# Minibinder substitutions against a Bacillota PRC-barrel domain-containing protein

The binder covers a short, largely hydrophobic helix and the neighbouring charged surface of a PRC-barrel domain-containing protein from Bacillota. All structures and binding outcomes here come from computation, not experiment.

Target sequence: MMLKGREILSLPVVTSDAGKQIGEVKDIIYDPTQNKILGYLVEIGGWLRDGKGFLHSDLLRREDDCLVVENESIIRKIGSIPELKQVLDEKRDIRGLRVERDDGRHIGVIRDLVLDEETGEITGYEVSDGVIQDLLNGRTTIPNTGISIASDKVVTSMGVDYDTEMKGELR

Starting binder: GPSAEQIAERIREHLRVQRSLEEAERMYEAVLEALEELGLDGETYDELLEVAYRAYERARKFLAQ

Co-folded model of the target and the binder:
């Protein structure tokens, strides 16, 4: 039901008018203050240096194996799309930031987005507390509500609870 | 505890989403260290090492463009 951002990465971008693959999703461009995907960075034939992409509002549909846009002209240089350029220039991406509770307790590091499959809204973030714990227990999620974003961290009023039942299973 | 297939899928996911060659390499090394610490039997360990290598190679090729 919930989609992870990584499920969109590497998907082909295809046109509806010609059925042509024009690139692959390289990254998701989003604004954590608005809880919205804004667009997609697309790699075309190895020419990533120019940074091309398109707005989420121009996405016709997401299929299991691709993203569909109307035609090739939808994909443009990111610098010509002010909404996307602004978010990238201001470095609003919070993946890689550490997460603390409001009492200062370390929770982990943000590794991925959690999306509502039907709306594309960012509903939360996947958090890792180390590779061993991730492999044994999977990752946990914090909701998009109750978070504060600082320059070097995210603070949440909603915590991850590793209760005794989960710890007992590991021991 | 988790099955070998659950661990394999988590390894694949960890390596698929890396955003730079440096991050992919660091994650790959961290996965290898974690596999040594999990106390797996030798056959499962070898299988999961292969999973990690294939996932890392795929990520590296995607990122090196």
């Amino acid at each position: 039901m919930m989609l992870k951002g990584r499920e969109i990465l590497s998907l082909p971008v295809v046109t509806s008018d010609a059925g042509k693959q024009i690139g692959e999703v390289k990254d998701i461009i989003y604004d954590p203050t608005q809880n919205k995907i804004l667009g997609y960075l697309v790699e075309i034939g190895g020419w990533l240096r120019d940074g091309k992409g398109f707005l989420h509002s121009d996405l016709l549909r997401r299929e299991d194996d691709c993203l569909v846009v109307e035609n090739e002209s939808i994909i443009r240089k990111i610098g010509s799309i002010p909404e996307l350029k602004q978010v990238l220039d201001e470095k609003r991406d919070i993946r890689g930031l550490r997460v603390e509770r409001d009492d200062g307790r370390h929770i982990g590091v943000i590794r991925d987005l959690v999306l509502d499959e039907e709306t594309g809204e960012i509903t939360g973030y996947e958090v890792s507390d180390g590779v061993i714990q991730d492999l044994l227990n999977g990752r946990t999620t914090i909701p998009n509500t109750g978070i504060s974003i600082a320059s070097d961290k995210v603070v949440t009023s909603m915590g991850v609870d590793y209760d005794t039942e989960m710890k007992g299973e590991l021991r | 505890g988790p099955s070998a297939e659950q661990i394999a899928e988590r390894i694949r996911e960890h390596l698929r989403v890396q955003r730079s060659l440096e991050e992919a390499e660091r994650m790959y090394e961290a996965v290898l260290e974690a596999l040594e610490e999990l106390g797996l039997d030798g056959e499962t360990y070898d299988e999961l090492l292969e999973v990690a290598y294939r996932a890392y190679e795929r990520a590296r090729k995607f990122l090196a463009q």

Binder helix 2 rests Met27, Ala30, Ala34, Glu37 and Leu38 against target Val131, Ile132 and Leu136. From helix 1, Arg10, Ile11 and His14 meet the same target helix, while Glu13 and Val17 reach target Arg6. Each variant is made from and compared with the reference, the best design so far.

1. R10K+M27Q+A30L is predicted to impair binding severely. In the reference, Arg10 hydrogen-bonds to the backbone of target Leu135 and Leu136, while Met27 and Ala30 touch target Val131. The variant cannot be placed reliably, and the three effects cannot be separated.

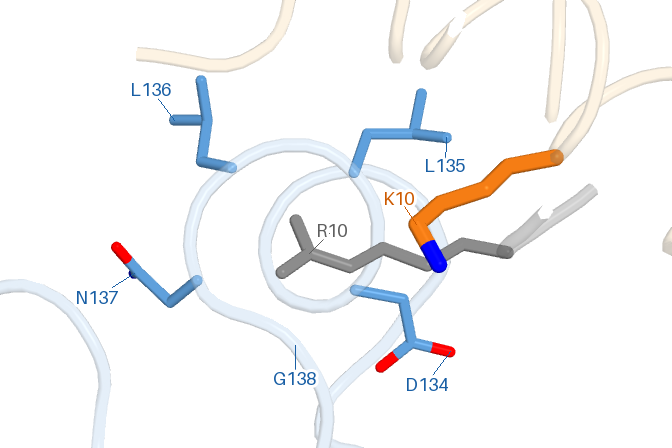
R10K beside target Leu135 and Leu136, with the old side chain gray, the new one orange and target residues blue. The close-ups each come from a single predicted structure, whose polar contacts are dashed; a bond that most other predictions lack is treated as absent in the text.

2. H14L is predicted to improve binding and becomes the reference. His14 hydrogen-bonds to target Asp134, whereas leucine only grazes target Val131, Asp134, Leu135 and Arg139. A nonpolar side chain may be easier to shield from water at this hydrophobic edge, or may stabilize helix 1.

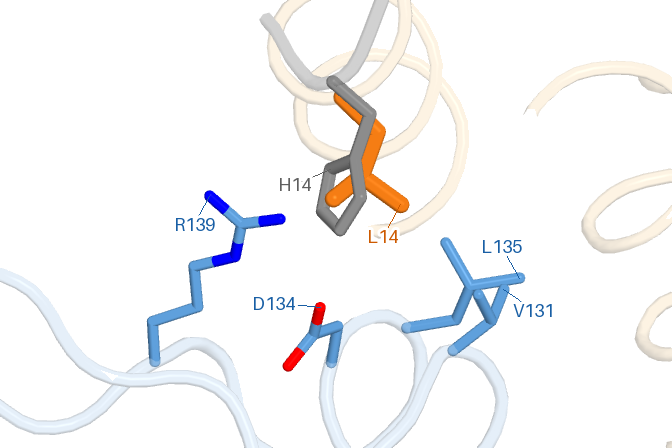
H14L near target Val131, Asp134, Leu135 and Arg139.

3. E33D makes the modelled interaction stronger and is carried forward. Neither acid at this helix 2 position keeps a contact with the target, so the contacts leave the gain unexplained.

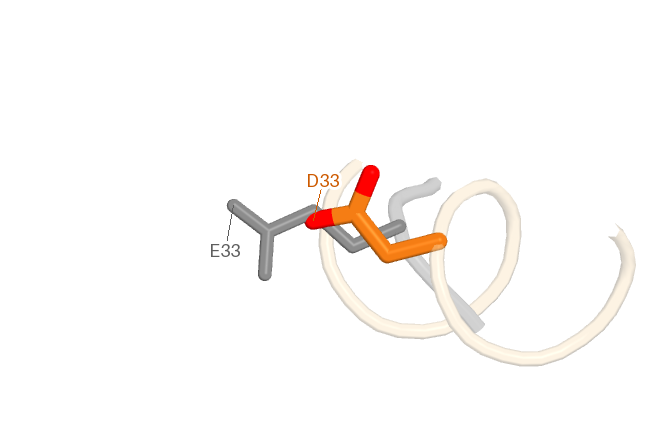
E33D, with no target residue close enough to draw.

4. A34L is much less likely to bind, by the model. Ala34 in helix 2 sits against target Val131 and Ile132, and leucine yields no dependable complex. There is probably too little room for a larger side chain.

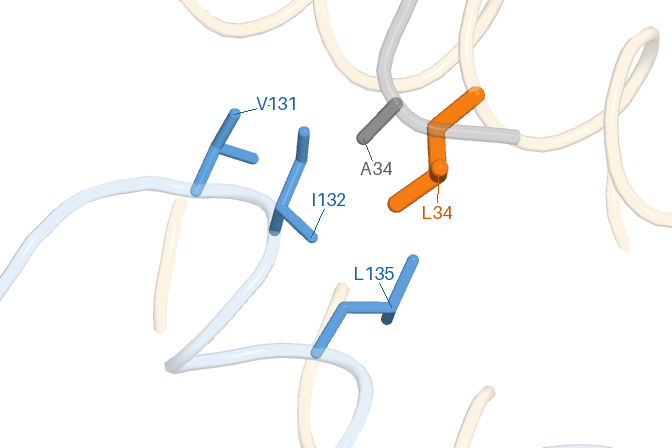
A34L beside target Val131, Ile132 and Leu135.

5. E13Y+L14D+L38M underperforms badly in silico, with no trustworthy placement. It removes the Glu13 salt bridge to target Arg6, puts an acid near target Asp134 and replaces the leucine touching target Leu136. Lost attraction and added repulsion are plausible causes, though neither is isolated.

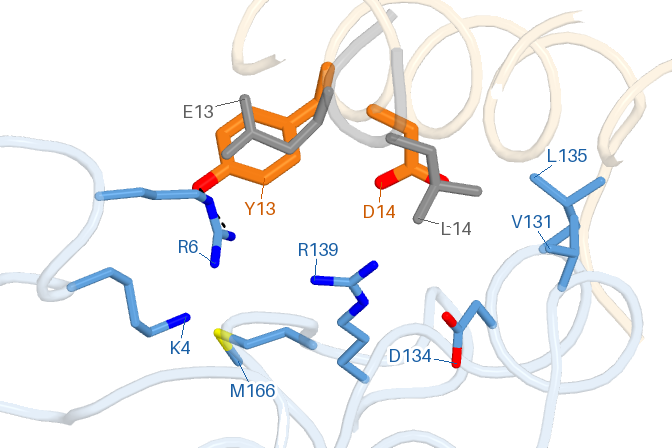
E13Y+L14D near target Arg6, Asp134 and Arg139.

6. L14H is predicted to bind more weakly. The restored histidine hydrogen-bonds to target Asp134 and Arg139, which leucine only brushes. As variant 2 suggests, these bonds may not repay the cost of stripping water from polar groups.

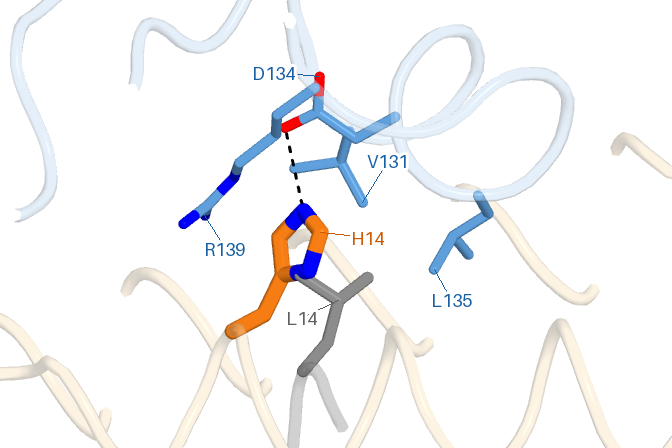
L14H beside target Asp134 and Arg139.

7. With E13D, the modelled interaction gets weaker. Both acids lie against target Arg6 and form a salt bridge from helix 1, so no lost contact accounts for this. The longer glutamate may reach its partner with better geometry.

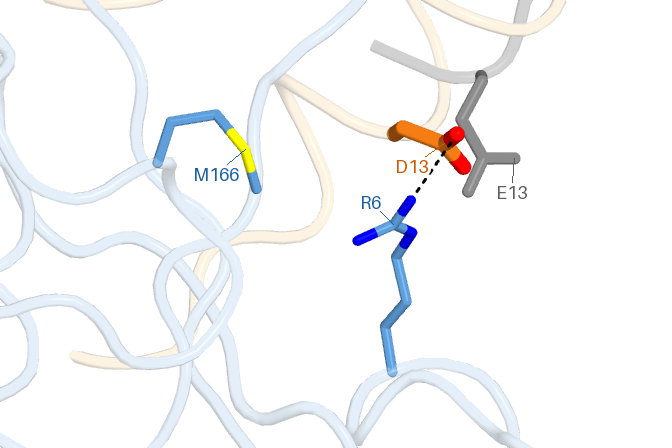
E13D near target Arg6 and Met166.

8. R10K+R16E+E37R is predicted to bind far more weakly, and its position on the target is uncertain. It removes the positive charge of Arg16 near target Arg6, but also replaces the backbone-binding Arg10 and reverses the charge beside target Ile132. R10K, shared with variant 1, is a suspect.

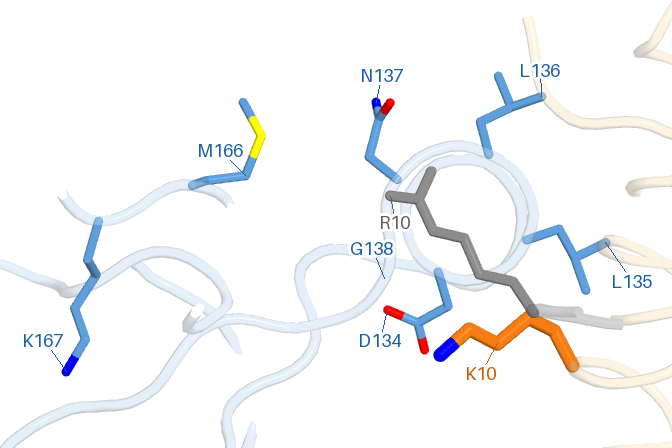
R10K near target Leu135, Leu136 and Gly138.

9. R10Y underperforms sharply in silico and gives no reliable complex. Arg10 bonds to the backbone at the end of the target helix, where carbonyl oxygens tend to be exposed. A tyrosine hydroxyl probably cannot stand in for the charged, multi-donor guanidinium group.

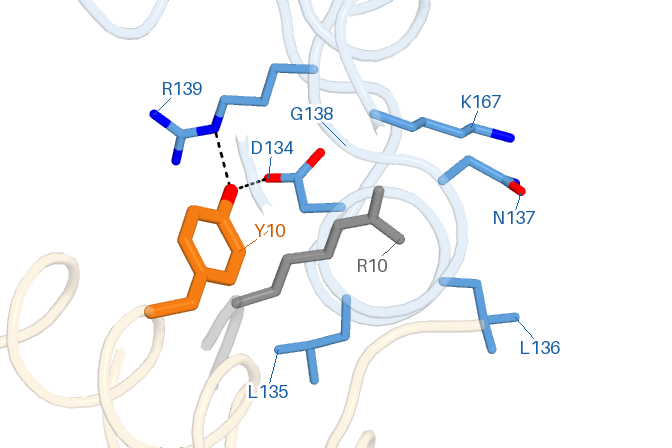
R10Y beside target Leu135, Leu136 and Gly138.

10. A34M is predicted to impair binding greatly. Alanine fits against target Val131 and Ile132, but the model finds no convincing arrangement with methionine. Even a flexible hydrophobic chain appears too large here.

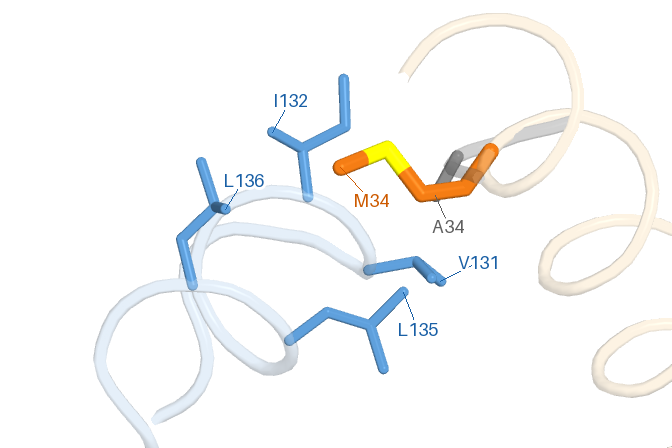
A34M near target Val131, Ile132, Leu135 and Leu136.

11. R10L makes the modelled interaction much weaker, leaving no credible binding mode. Leucine could in principle keep some of arginine's packing against target Leu135, but its side chain cannot hydrogen-bond to the backbone there.

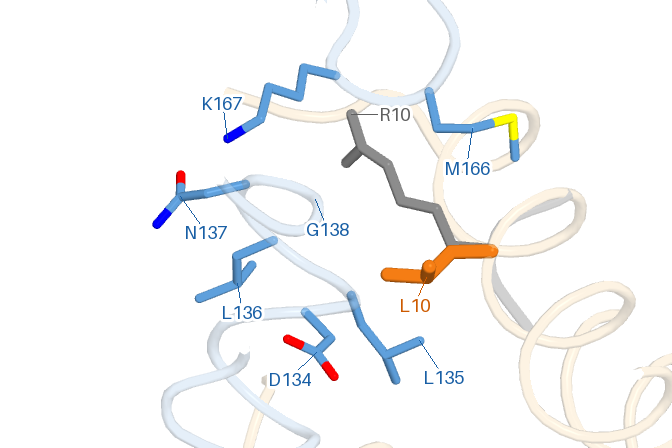
R10L, overlaid on the reference pose, near target Leu135 and Leu136.

12. E9D+I11P+L14V is far less likely to bind, by the model, and cannot be docked with confidence. Glu9 has no lasting target contact, Ile11 touches target Leu135, and Leu14 makes only light contact. All three replacements favor helices less, especially proline, so helix 1 may be disrupted.

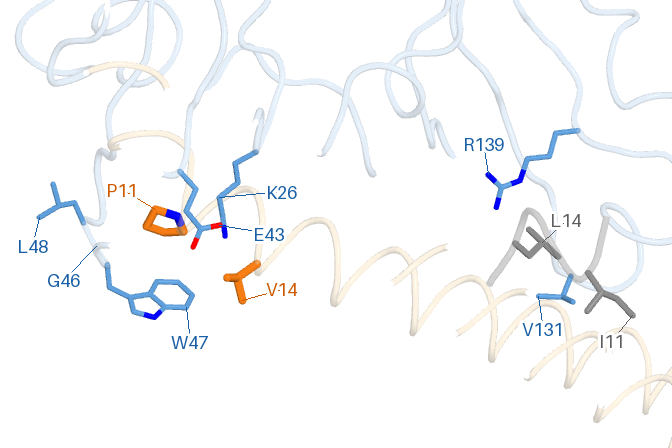
I11P+L14V, overlaid on the reference pose, with target Trp47, Val131 and Arg139.

13. P2V+R16I+L38V is predicted to impair binding. Both valines, in the opening loop and helix 2, keep contact with target Leu136, and Ile16 skims target Arg6 without the former like charge. The binder shifts, gaining a salt bridge from Arg19 to target Asp93 but losing Ile11 packing against target Leu135. That may be a poor exchange, though no single substitution can be blamed.

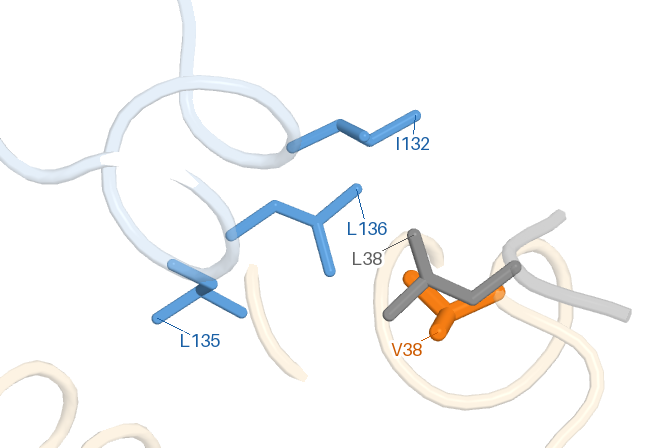
L38V beside target Ile132, Leu135 and Leu136.

14. R10K alone is predicted to bind much more weakly, with no well-defined complex. Lysine keeps the charge but apparently cannot reproduce arginine's bonds to the backbone of target Leu135 and Leu136. This could suffice to explain variants 1 and 8, without clearing their other substitutions.

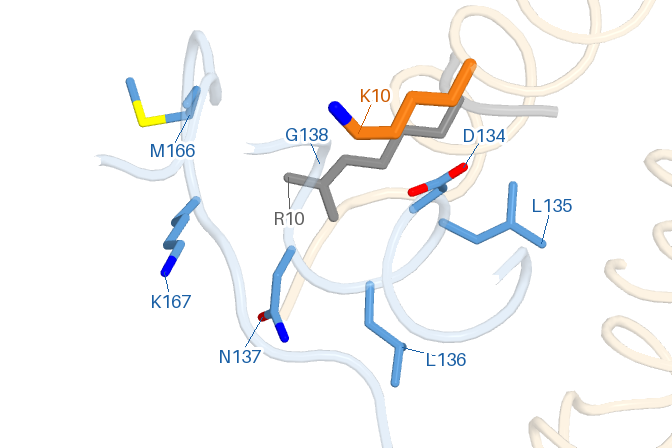
R10K beside target Leu135, Leu136, Asn137 and Gly138.

15. R10W underperforms heavily in silico. Tryptophan lies across target Leu135, Leu136, Asn137 and Gly138, but the backbone hydrogen bonds disappear, and binder Ala30 loses contact with target Val131. Broad packing seems a poor replacement for those bonds.

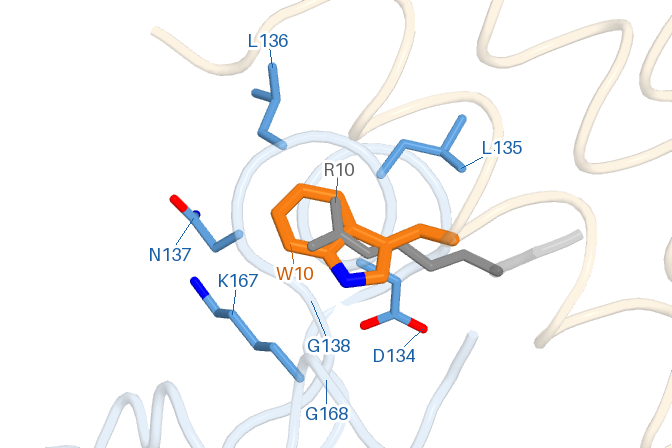
R10W near target Leu135, Leu136, Asn137 and Gly138.

16. With R10E+L14I+M27F, the modelled interaction gets far weaker and no placement is reliable. An acid replaces the donor to the target backbone, while the side chains at 14 and 27 change shape near target Val131. Losing Arg10 is probably enough, given the single substitutions there.

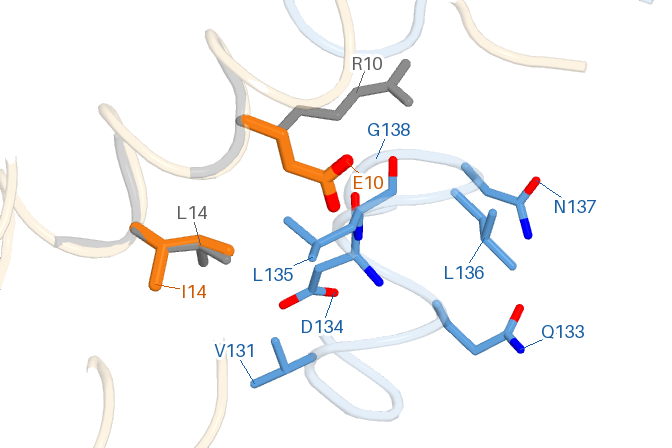
R10E+L14I, overlaid on the reference pose, near target Val131, Asp134, Leu135 and Leu136.

17. L15F+V17E+D46F is predicted to bind much more tightly and becomes the reference. Glu17 keeps valine's packing against target Arg6 and adds a salt bridge to target Arg139, despite lying near target Asp112 and Glu126. Binder Arg16 now rests against target Arg6 and Glu7 without its earlier like-charge contact, and Arg19 pairs with target Asp93. Positions 15 (helix 1) and 46 (helix 3) have no persistent target contact before or after. The new charge pairs may explain the gain, but the phenylalanines could contribute indirectly.

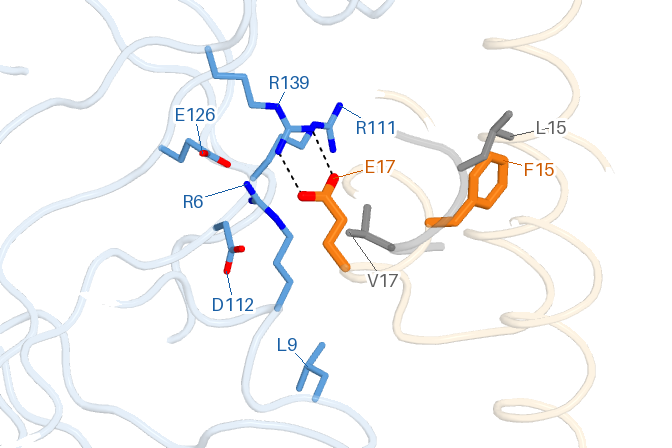
L15F+V17E with target Arg6, Asp112, Glu126 and Arg139.

18. E17Q+E37H+F62I is predicted to impair binding severely. Gln17 still touches target Arg6 but loses the bridge to target Arg139, and His37 stays against target Ile132. In helix 3, Phe62 lies against target Ser10, Glu24 and Lys26, with a backbone hydrogen bond to Lys26, and isoleucine keeps none of this. The Arg16 packing and the Arg19 bridge to target Asp93 also go, although Leu38 gains contact with target Leu135. Several losses may contribute.

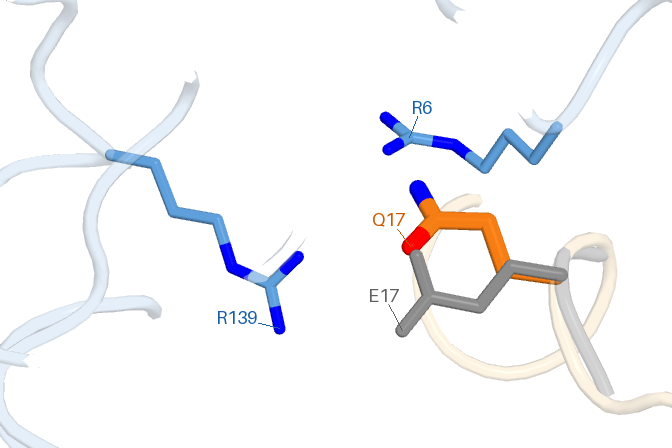
E17Q near target Arg6 and Arg139, with the reference binder overlaid on the new pose.

The best design overall is variant 17, which carries H14L+L15F+V17E+E33D+D46F. It has a confidently modelled interface and is predicted to bind far more tightly than the start.

Final binder: GPSAEQIAERIRELFREQRSLEEAERMYEAVLDALEELGLDGETYFELLEVAYRAYERARKFLAQ

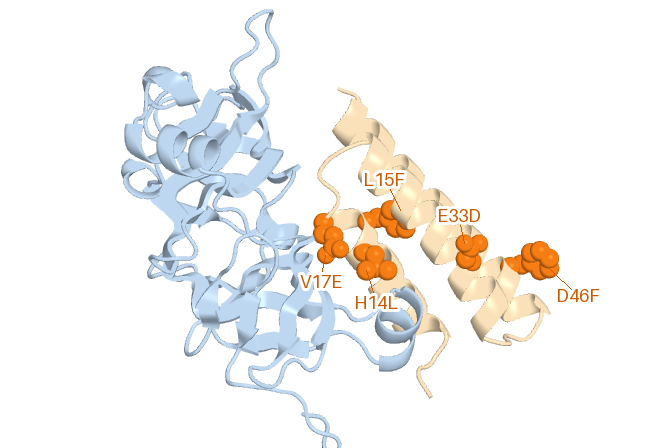
The whole final complex, with the target pale blue, the binder pale orange and side chains that differ from the start as orange spheres.

The predictions most clearly favor arginine at binder position 10, bonded to the backbone of target Leu135 and Leu136. Lysine, leucine, tyrosine and tryptophan all fare far worse. They also favor a small residue, alanine, at 34 against target Val131 and Ile132. Binder Pro2, Ile7, Ile11, Met27 and Leu38 supply the surrounding nonpolar contacts, though none is tested alone. Leucine is preferred to histidine at 14, and aspartate to glutamate at 33, the latter for no evident reason.

On the charged surface, the predictions favor glutamate over aspartate at 13, facing target Arg6. Evidence from combined substitutions also supports Glu17 paired with target Arg139, Arg19 paired with target Asp27 and Asp93, and aromatic Phe62 on the target strands around Lys26. The changes to avoid are replacing Arg10, enlarging Ala34, shortening Glu13 and, less certainly, placing an acid at 14 or a proline within helix 1.